Nanobody designs against a DUF1801 protein

The target is a DUF1801 domain-containing protein from Ornithinimicrobium, possibly just one domain of it.

Target sequence: MAQEETLSAAEKKAVRERARELKASQKKEKLEQALFAAIEEMPETEQKIARKVHEIVTRVAPQLTAKTWYGMPAYANENGKVVVYFQGASKFEARYSTIGFDEAAQLDEGSMWPTSWALTKLTAADAKRVAGLVRRATGEE

Starting nanobody, numbered sequentially along the chain: EVQLVESGGGVVQPGGSLRLSCVASRIIIRTASIAWYRQTPGNQRDWLATIYTDGKTNYADSVKGRFTVSRDNAKNTVYLQMNSLRPEDTALYYCRDEVFEYWGQGTLVTVSS

Predicted structure:
């Protein structure tokens, strides 16, 4: 059992800063756990797609926070604005799932641009395409 | 860009054990679902086992109970522990990034009867 009885002011500050860092990390972990719980409620075919999307987004844009948004997996910037989300087909009885980009996504191209894509499965080629879209959406080209 | 390098293959007697390693570079292994495959000449690569980013694992029936996949995040490495090896396990073994389908070069396992 650790004791802090003889710490300097600078050391006490460092300990408090570390505690805040751990608390923030735990909050992000709980948000991600809720995201996985939302995925697990989906049919197996949708779960496969959702997990691949999650893997792509977290690899390409680790700065985004994984969370739920209207009960869907979503990924938000540091201002809490959703950039990209996944809507399972079963949520609204659609014939396809959707990967969508919300207002914070930097996909602007001229006066008109797409913001969502239909997915019935996610191939390696689709994964590379999604990775490119996520990079653009976060301002990384 | 992603590189996966397999090692640990070799020659072993039936009933023996080997542990294969899949070392990743240019990615953090805990963010990747990694699978093991094997291939004999003239055949397609057969899926053996997958370890997912959340640590869950899945196995082909042909190796369940004999092979175990695990991950060491500190070494950026996924392992395949192969026990109770049989001559039919002789193959070239590959690891693969499951989402982007990047392959390693393979490591040869020979189980001589």
């Amino acid at each position: 059992m650790a004791q802090e009885e003889t710490l300097s002011a600078a050391e006490k500050k460092a300990v408090r800063e570390r505690a805040r860092e751990l608390k923030a990390s735990q909050k992000k972990e709980k948000l991600e756990q809720a995201l996985f719980a939302a995925i697990e409620e989906m049919p197996e075919t949708e779960q496969k797609i959702a997990r691949k999307v999650h893997e792509i987004v977290t690899r390409v844009a680790p700065q985004l926070t994984a969370k739920t948004w209207y009960g869907m997996p979503a990924y938000a910037n540091e201002n809490g604005k959703v950039v990209v989300y996944f809507q399972g087909a079963s949520k609204f009885e659609a014939r396809y799932s959707t990967i969508g980009f919300d207002e914070a996504a930097q996909l602007d191209e001229g006066s008109m641009w797409p913001t969502s894509w239909a997915l019935t499965k996610l191939t390696a080629a689709d994964a590379k395409r999604v990775a490119g879209l996520v990079r653009r959406a976060t301002g990384e080209e | 860009e992603v590189q996966l390098v397999e090692s640990g293959g070799g020659v072993v007697q039936p009933g023996g054990s080997l542990r294969l390693s899949c070392v990743a570079s240019r990615i953090i292994i805990r963010t990747a679902s990694i699978a093991w495959y094997r291939q004999t000449p003239g055949n397609q690569r057969d899926w053996l086992a997958t370890i997912y980013t959340d640590g869950k694992t899945n196995y082909a029936d042909s190796v369940k109970g004999r092979f175990t996949v695990s991950r060491d995040n500190a070494k950026n490495t996924v392992y395949l522990q192969m026990n109770s090896l049989r001559p039919e396990d002789t193959a070239l073994y590959y690891c693969r990034d499951e989402v982007f389908e990047y392959w390693g070069q393979g490591t040869l396992v020979t189980v001589s009867s």

Every structure and every statement about binding here comes from computational prediction, not measurement.

Q: The starting nanobody is the reference. Its T31, in CDR1, grazes target E55 and R59, while F100, in CDR3, rests against target I56, R59, A127, K128 and A131. What does T31->V + F100->S do?

A: Predicted affinity falls sharply, and the complex has no reliable placement. Serine probably leaves bare the helical surface that the ring covered, though the valine may share the blame.

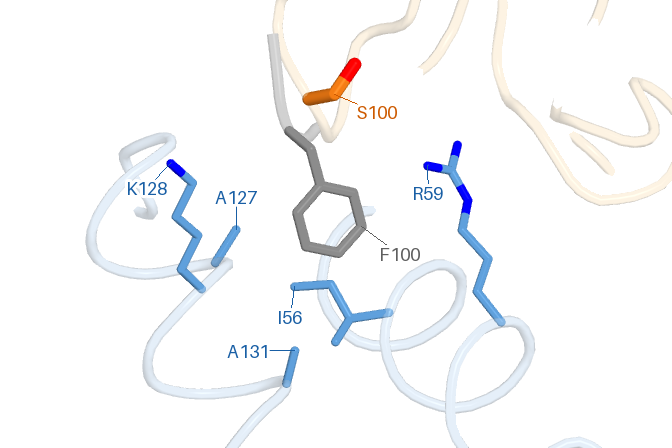
F100->S beside target I56, R59, A127, K128 and A131, with the old side chain gray, the new one orange and target residues blue. The close-ups each come from a single predicted structure, whose polar contacts are dashed; some don't hold up in repeat predictions, and the text doesn't count them.

Q: T53, in the binder's CDR2, lies against target E55. How does T53->I + F100->Y fare?

A: It underperforms in silico, and its binding mode is uncertain. Tyrosine keeps the ring, so one suspect is isoleucine, which puts a larger, nonpolar group beside a charged target residue. The two effects are not separated.

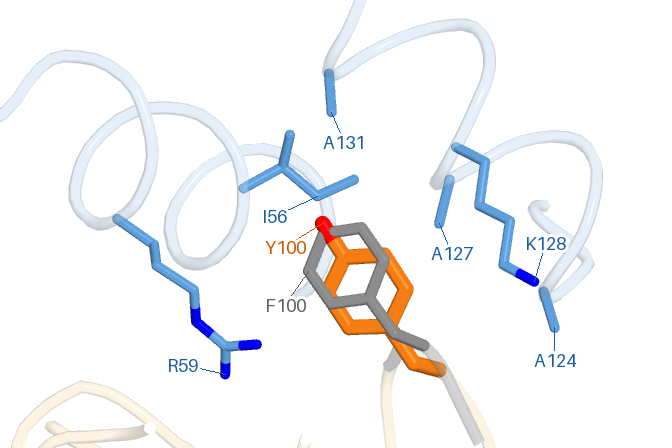
F100->Y with target I56, R59, A124, A127, K128 and A131.

Q: The same binder positions, facing target E55 and the patch around R59, now take T53->I + F100->K. What follows?

A: The pair is predicted to be very harmful, leaving no dependable model. Only position 100 differs from the previous design, so lysine fares worse than tyrosine here. It lacks a flat face and is probably repelled by target R59 and K128.

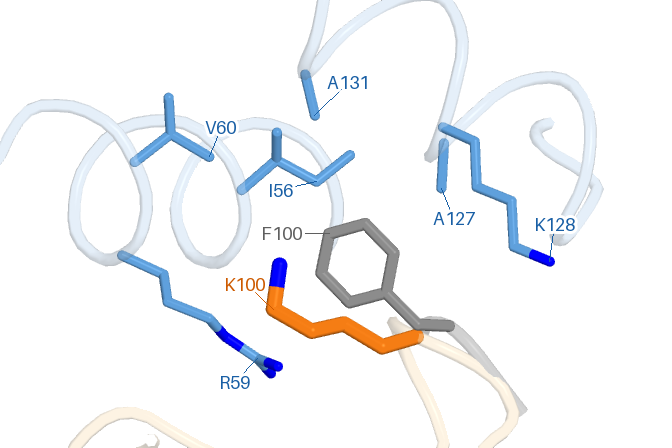
F100->K laid onto the reference's pose, with target I56, R59, V60, A127, K128 and A131.

Q: D97, in the binder's CDR3, forms a salt bridge with target R59 and sits near the like-charged target E55. What comes of D97->G + F100->V?

A: Predicted affinity drops steeply, and the docking is unresolved. Glycine cannot make the salt bridge and valine offers much less surface than phenylalanine, so either could be responsible.

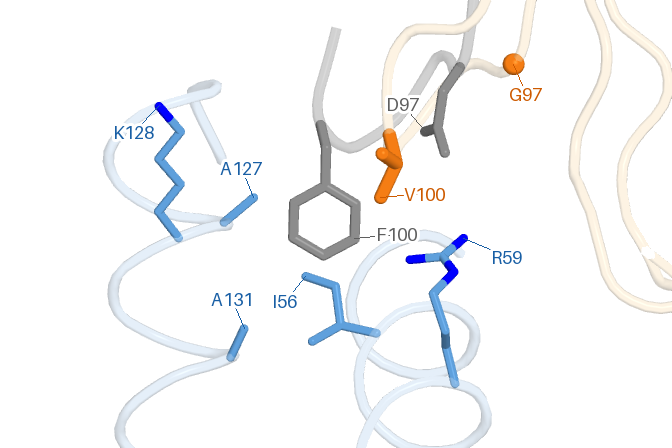
D97->G + F100->V with target I56, R59, A127, K128 and A131.

Q: N58, in the binder's CDR2, has no lasting contact with the target, while D97 pairs with target R59. How does N58->E + D97->E compare?

A: It outperforms in silico and becomes the reference, so both mutations carry forward. E97 keeps the salt bridge and remains near target E55, while E58 lies near another like charge, target E44. Elsewhere, binder I27, Y52 and D54 gain contacts with target R59, R51 and F36, respectively. The longer acid at 97 may let the nanobody settle differently, but neither mutation is tested alone.

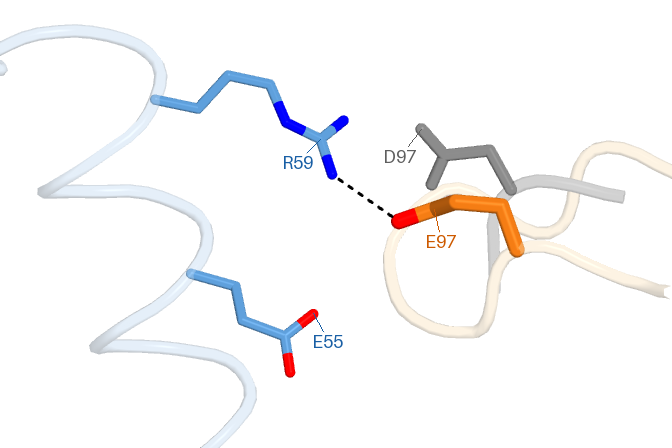
D97->E with target E55 and R59.

Q: Binder I27, in CDR1, now leans on target R59, and Y52, in CDR2, on target R51. What is the effect of I27->Y + Y52->Q?

A: This design badly underperforms in silico, with no trustworthy arrangement of the chains. Glutamine gives up a ring that can lie along an arginine, and tyrosine may be too bulky at 27.

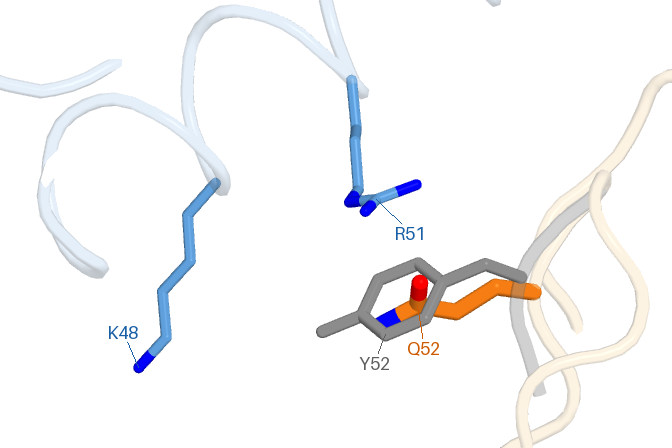
Y52->Q with target K48 and R51.

Q: What if those neighbors of target R59 and R51 both become tryptophan, in I27->W + Y52->W?

A: Predicted affinity falls. W52 touches target R51 and K52, and binder K56 comes to rest against R51, but W27 holds no consistent contact. The lost contact between position 27 and R59 may outweigh the additions.

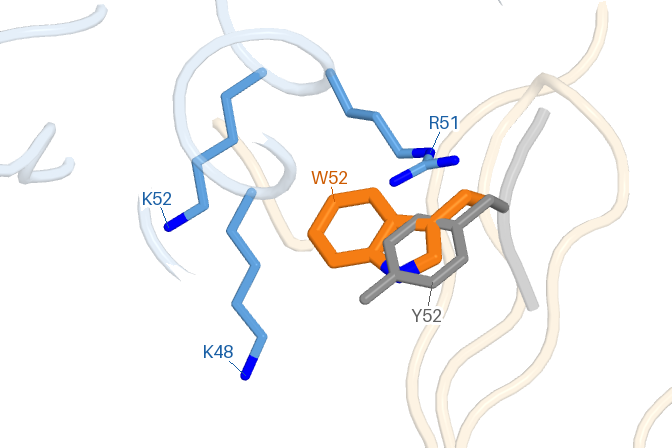
Y52->W with target K48, R51 and K52.

Q: Binder A32, in CDR1, brushes target E55 and R59. D54, in CDR2, touches target F36 and forms a salt bridge with R51, close to the acidic E40. How does A32->L + D54->E do?

A: It is predicted to be strongly harmful, and no clear binding mode emerges. The charge is preserved, so size is a plausible cause: leucine may crowd CDR1, or the longer acid may fit poorly between target R51 and E40.

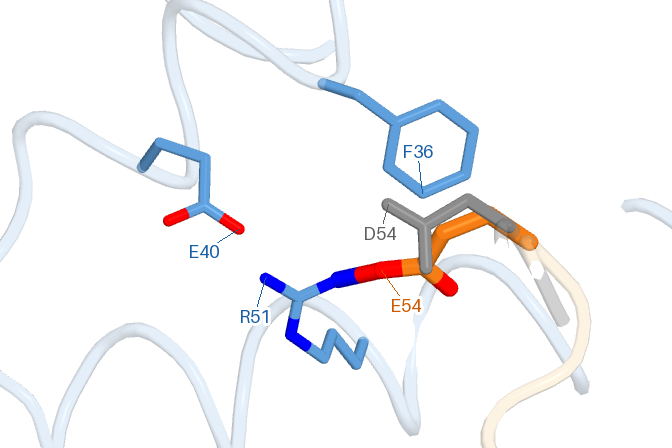
D54->E with target F36, E40 and R51.

Q: S33, in the binder's CDR1, hydrogen-bonds to target E55, including through the backbone. F100 in the current reference contacts target R59, A127 and K128. What about S33->H + F100->E?

A: Predicted affinity plunges, and the nanobody cannot be placed with confidence. Histidine may be too large to preserve the hydrogen bonds. Glutamate complements the basic residues near position 100 but sacrifices the ring, which may matter more.

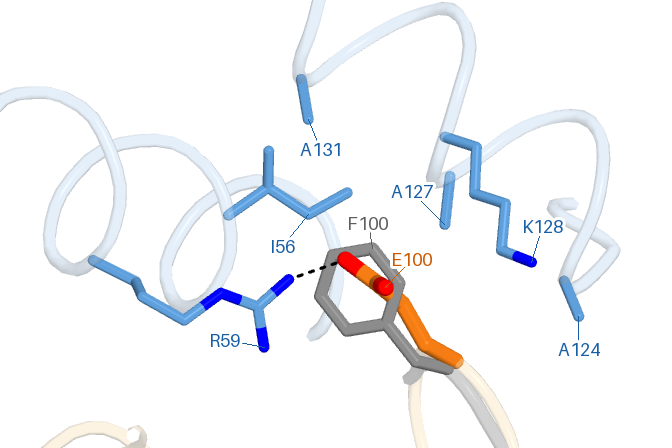
F100->E with target I56, R59, A124, A127, K128 and A131.

Q: Binder T31 skims target E55 and R59, and E101, in CDR3, touches target A124. What does T31->P + E101->D bring?

A: The design falls far short of the reference in silico, and its geometry is uncertain. Such modest contacts do not explain so large a loss. Proline may distort CDR1, or aspartate may be too short to reach A124.

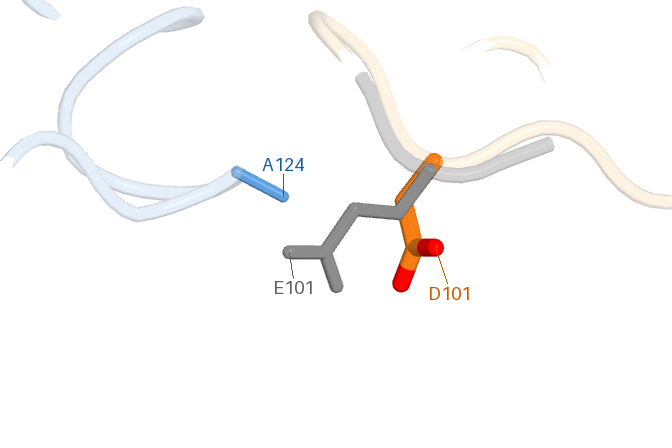
E101->D with target A124.

Q: Binder Y52 rests on target R51, while K56, also in CDR2, holds a like charge near that arginine. How does Y52->A + K56->Y turn out?

A: The combination is predicted to be very harmful and yields no dependable complex. Any relief from charge repulsion seems insufficient. Alanine removes the ring at 52, and a ring at 56 may be unable to stand in for it.

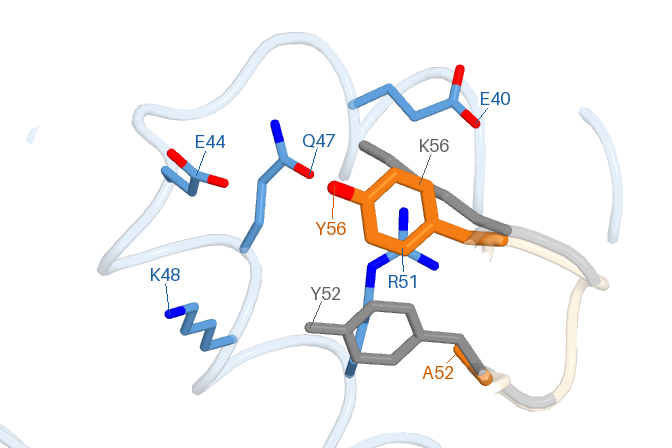
Y52->A + K56->Y with target E40, E44, Q47, K48 and R51.

Q: With binder T31 only lightly meeting target E55 and R59, and F100 against target R59, A127 and K128, what does T31->K + F100->Y do?

A: Predicted affinity rises, and the reference takes on both mutations. K31 lies against R59, presumably through its hydrocarbon stem, and Y100 keeps the phenylalanine's partners. Tyrosine is evidently acceptable in this setting, which casts more suspicion on T53->I in the earlier pairing, although the background has also changed. Neither new residue can be credited alone.

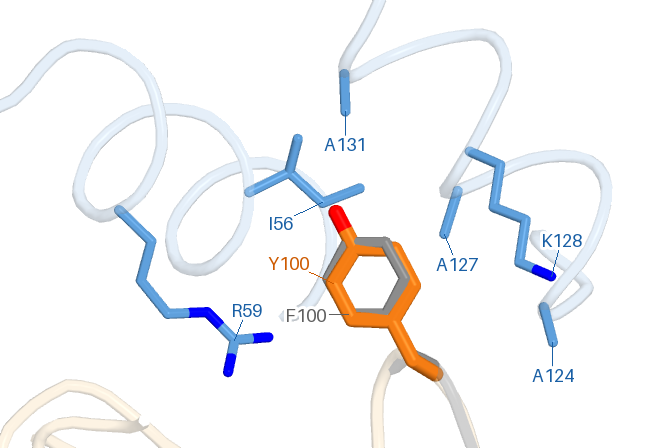
F100->Y with target I56, R59, A124, A127, K128 and A131.

Q: Binder A32 still just reaches target E55 and R59, and D54 still touches target F36 and pairs with R51. What is the result of A32->L + D54->S?

A: It heavily underperforms in silico, without a settled pose. Serine forfeits the salt bridge. However, leucine at 32 accompanies a large loss with either a longer or an uncharged residue at 54, so it could be the common cause.

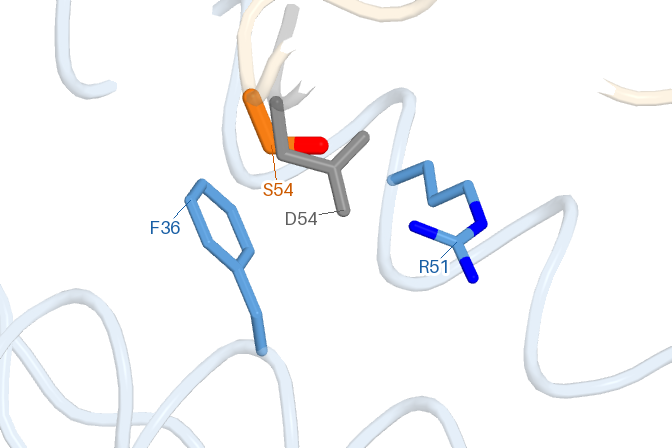
D54->S with target F36 and R51.

Q: Binder K31 and Y100 both contact target R59, and Y100 also meets target A127 and K128. How does K31->R + Y100->I fare?

A: Predicted affinity falls a long way, and the model of the complex is unreliable. Every design lacking an aromatic ring at 100 has fared this poorly, which points to the isoleucine. Arginine beside target R59 may add to the loss.

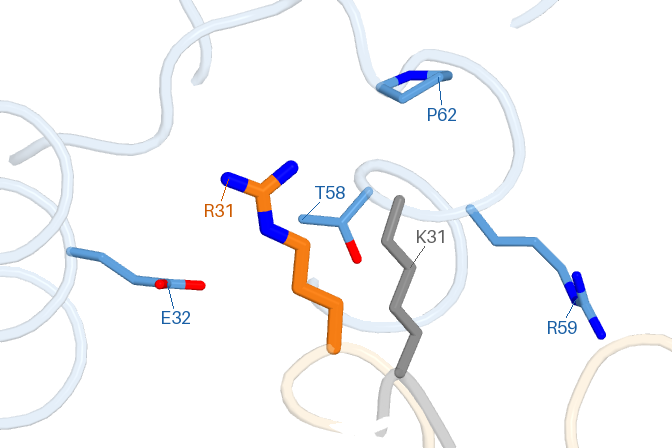
K31->R with target E32, T58, R59 and P62.

Q: In the binder's CDR1, I27 rests on target R59, and I28 makes no persistent contact with the target. What happens with I27->V + I28->D?

A: The pair is predicted to be very helpful, and this design becomes the reference. V27 keeps the contact with R59, while D28 has no regular partner, so the contacts do not explain the gain. The smaller valine may fit better, or aspartate may favor a useful loop shape or add distant attraction to R59.

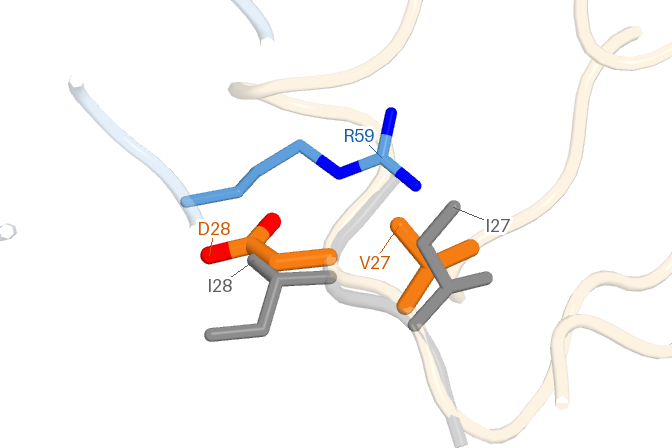
I27->V + I28->D with target R59.

This last design is the best overall. It carries I27->V + I28->D + T31->K + N58->E + D97->E + F100->Y and far outperforms the start in silico, with a confidently modelled interface.

Final sequence: EVQLVESGGGVVQPGGSLRLSCVASRVDIRKASIAWYRQTPGNQRDWLATIYTDGKTEYADSVKGRFTVSRDNAKNTVYLQMNSLRPEDTALYYCREEVYEYWGQGTLVTVSS

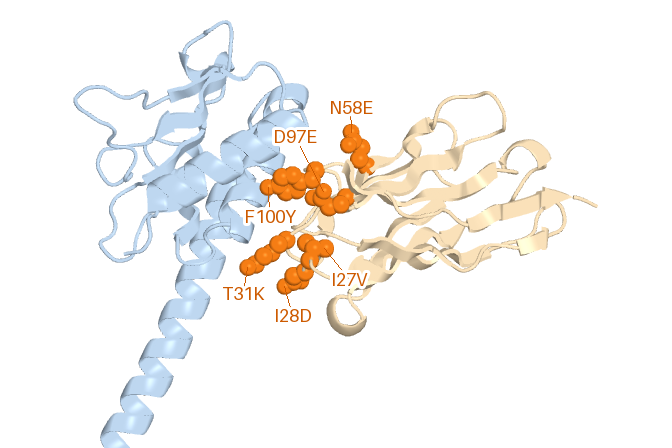
The whole final complex, with the target pale blue, the binder pale orange and side chains that differ from the start as orange spheres.

The predictions favor a binder that surrounds R59 on the target's helical surface. That means a compact aliphatic residue at binder position 27, lysine at 31, glutamate at 97 for the salt bridge, and an aromatic ring at 100 that also covers target A127 and K128. Beside these, binder V99 contacts target K52, E55 and I56, and binder E101 reaches target A124.

Target E55 is met by small polar residues, with binder S33 supplying hydrogen bonds and T53 resting against it. Target R51 takes the ring of binder Y52 and a salt bridge from D54, which also touches target F36, while binder K56 pairs with target E40. The best design also has acids at 28 and 58, whose roles are unclear.

The predictions argue against losing the ring at 100 or 52, adding bulk at 27, 32, 33 or 53, and placing proline at 31. Because mutations always come in pairs, these are patterns rather than isolated effects, and the best supported is the preference for an aromatic side chain at 100.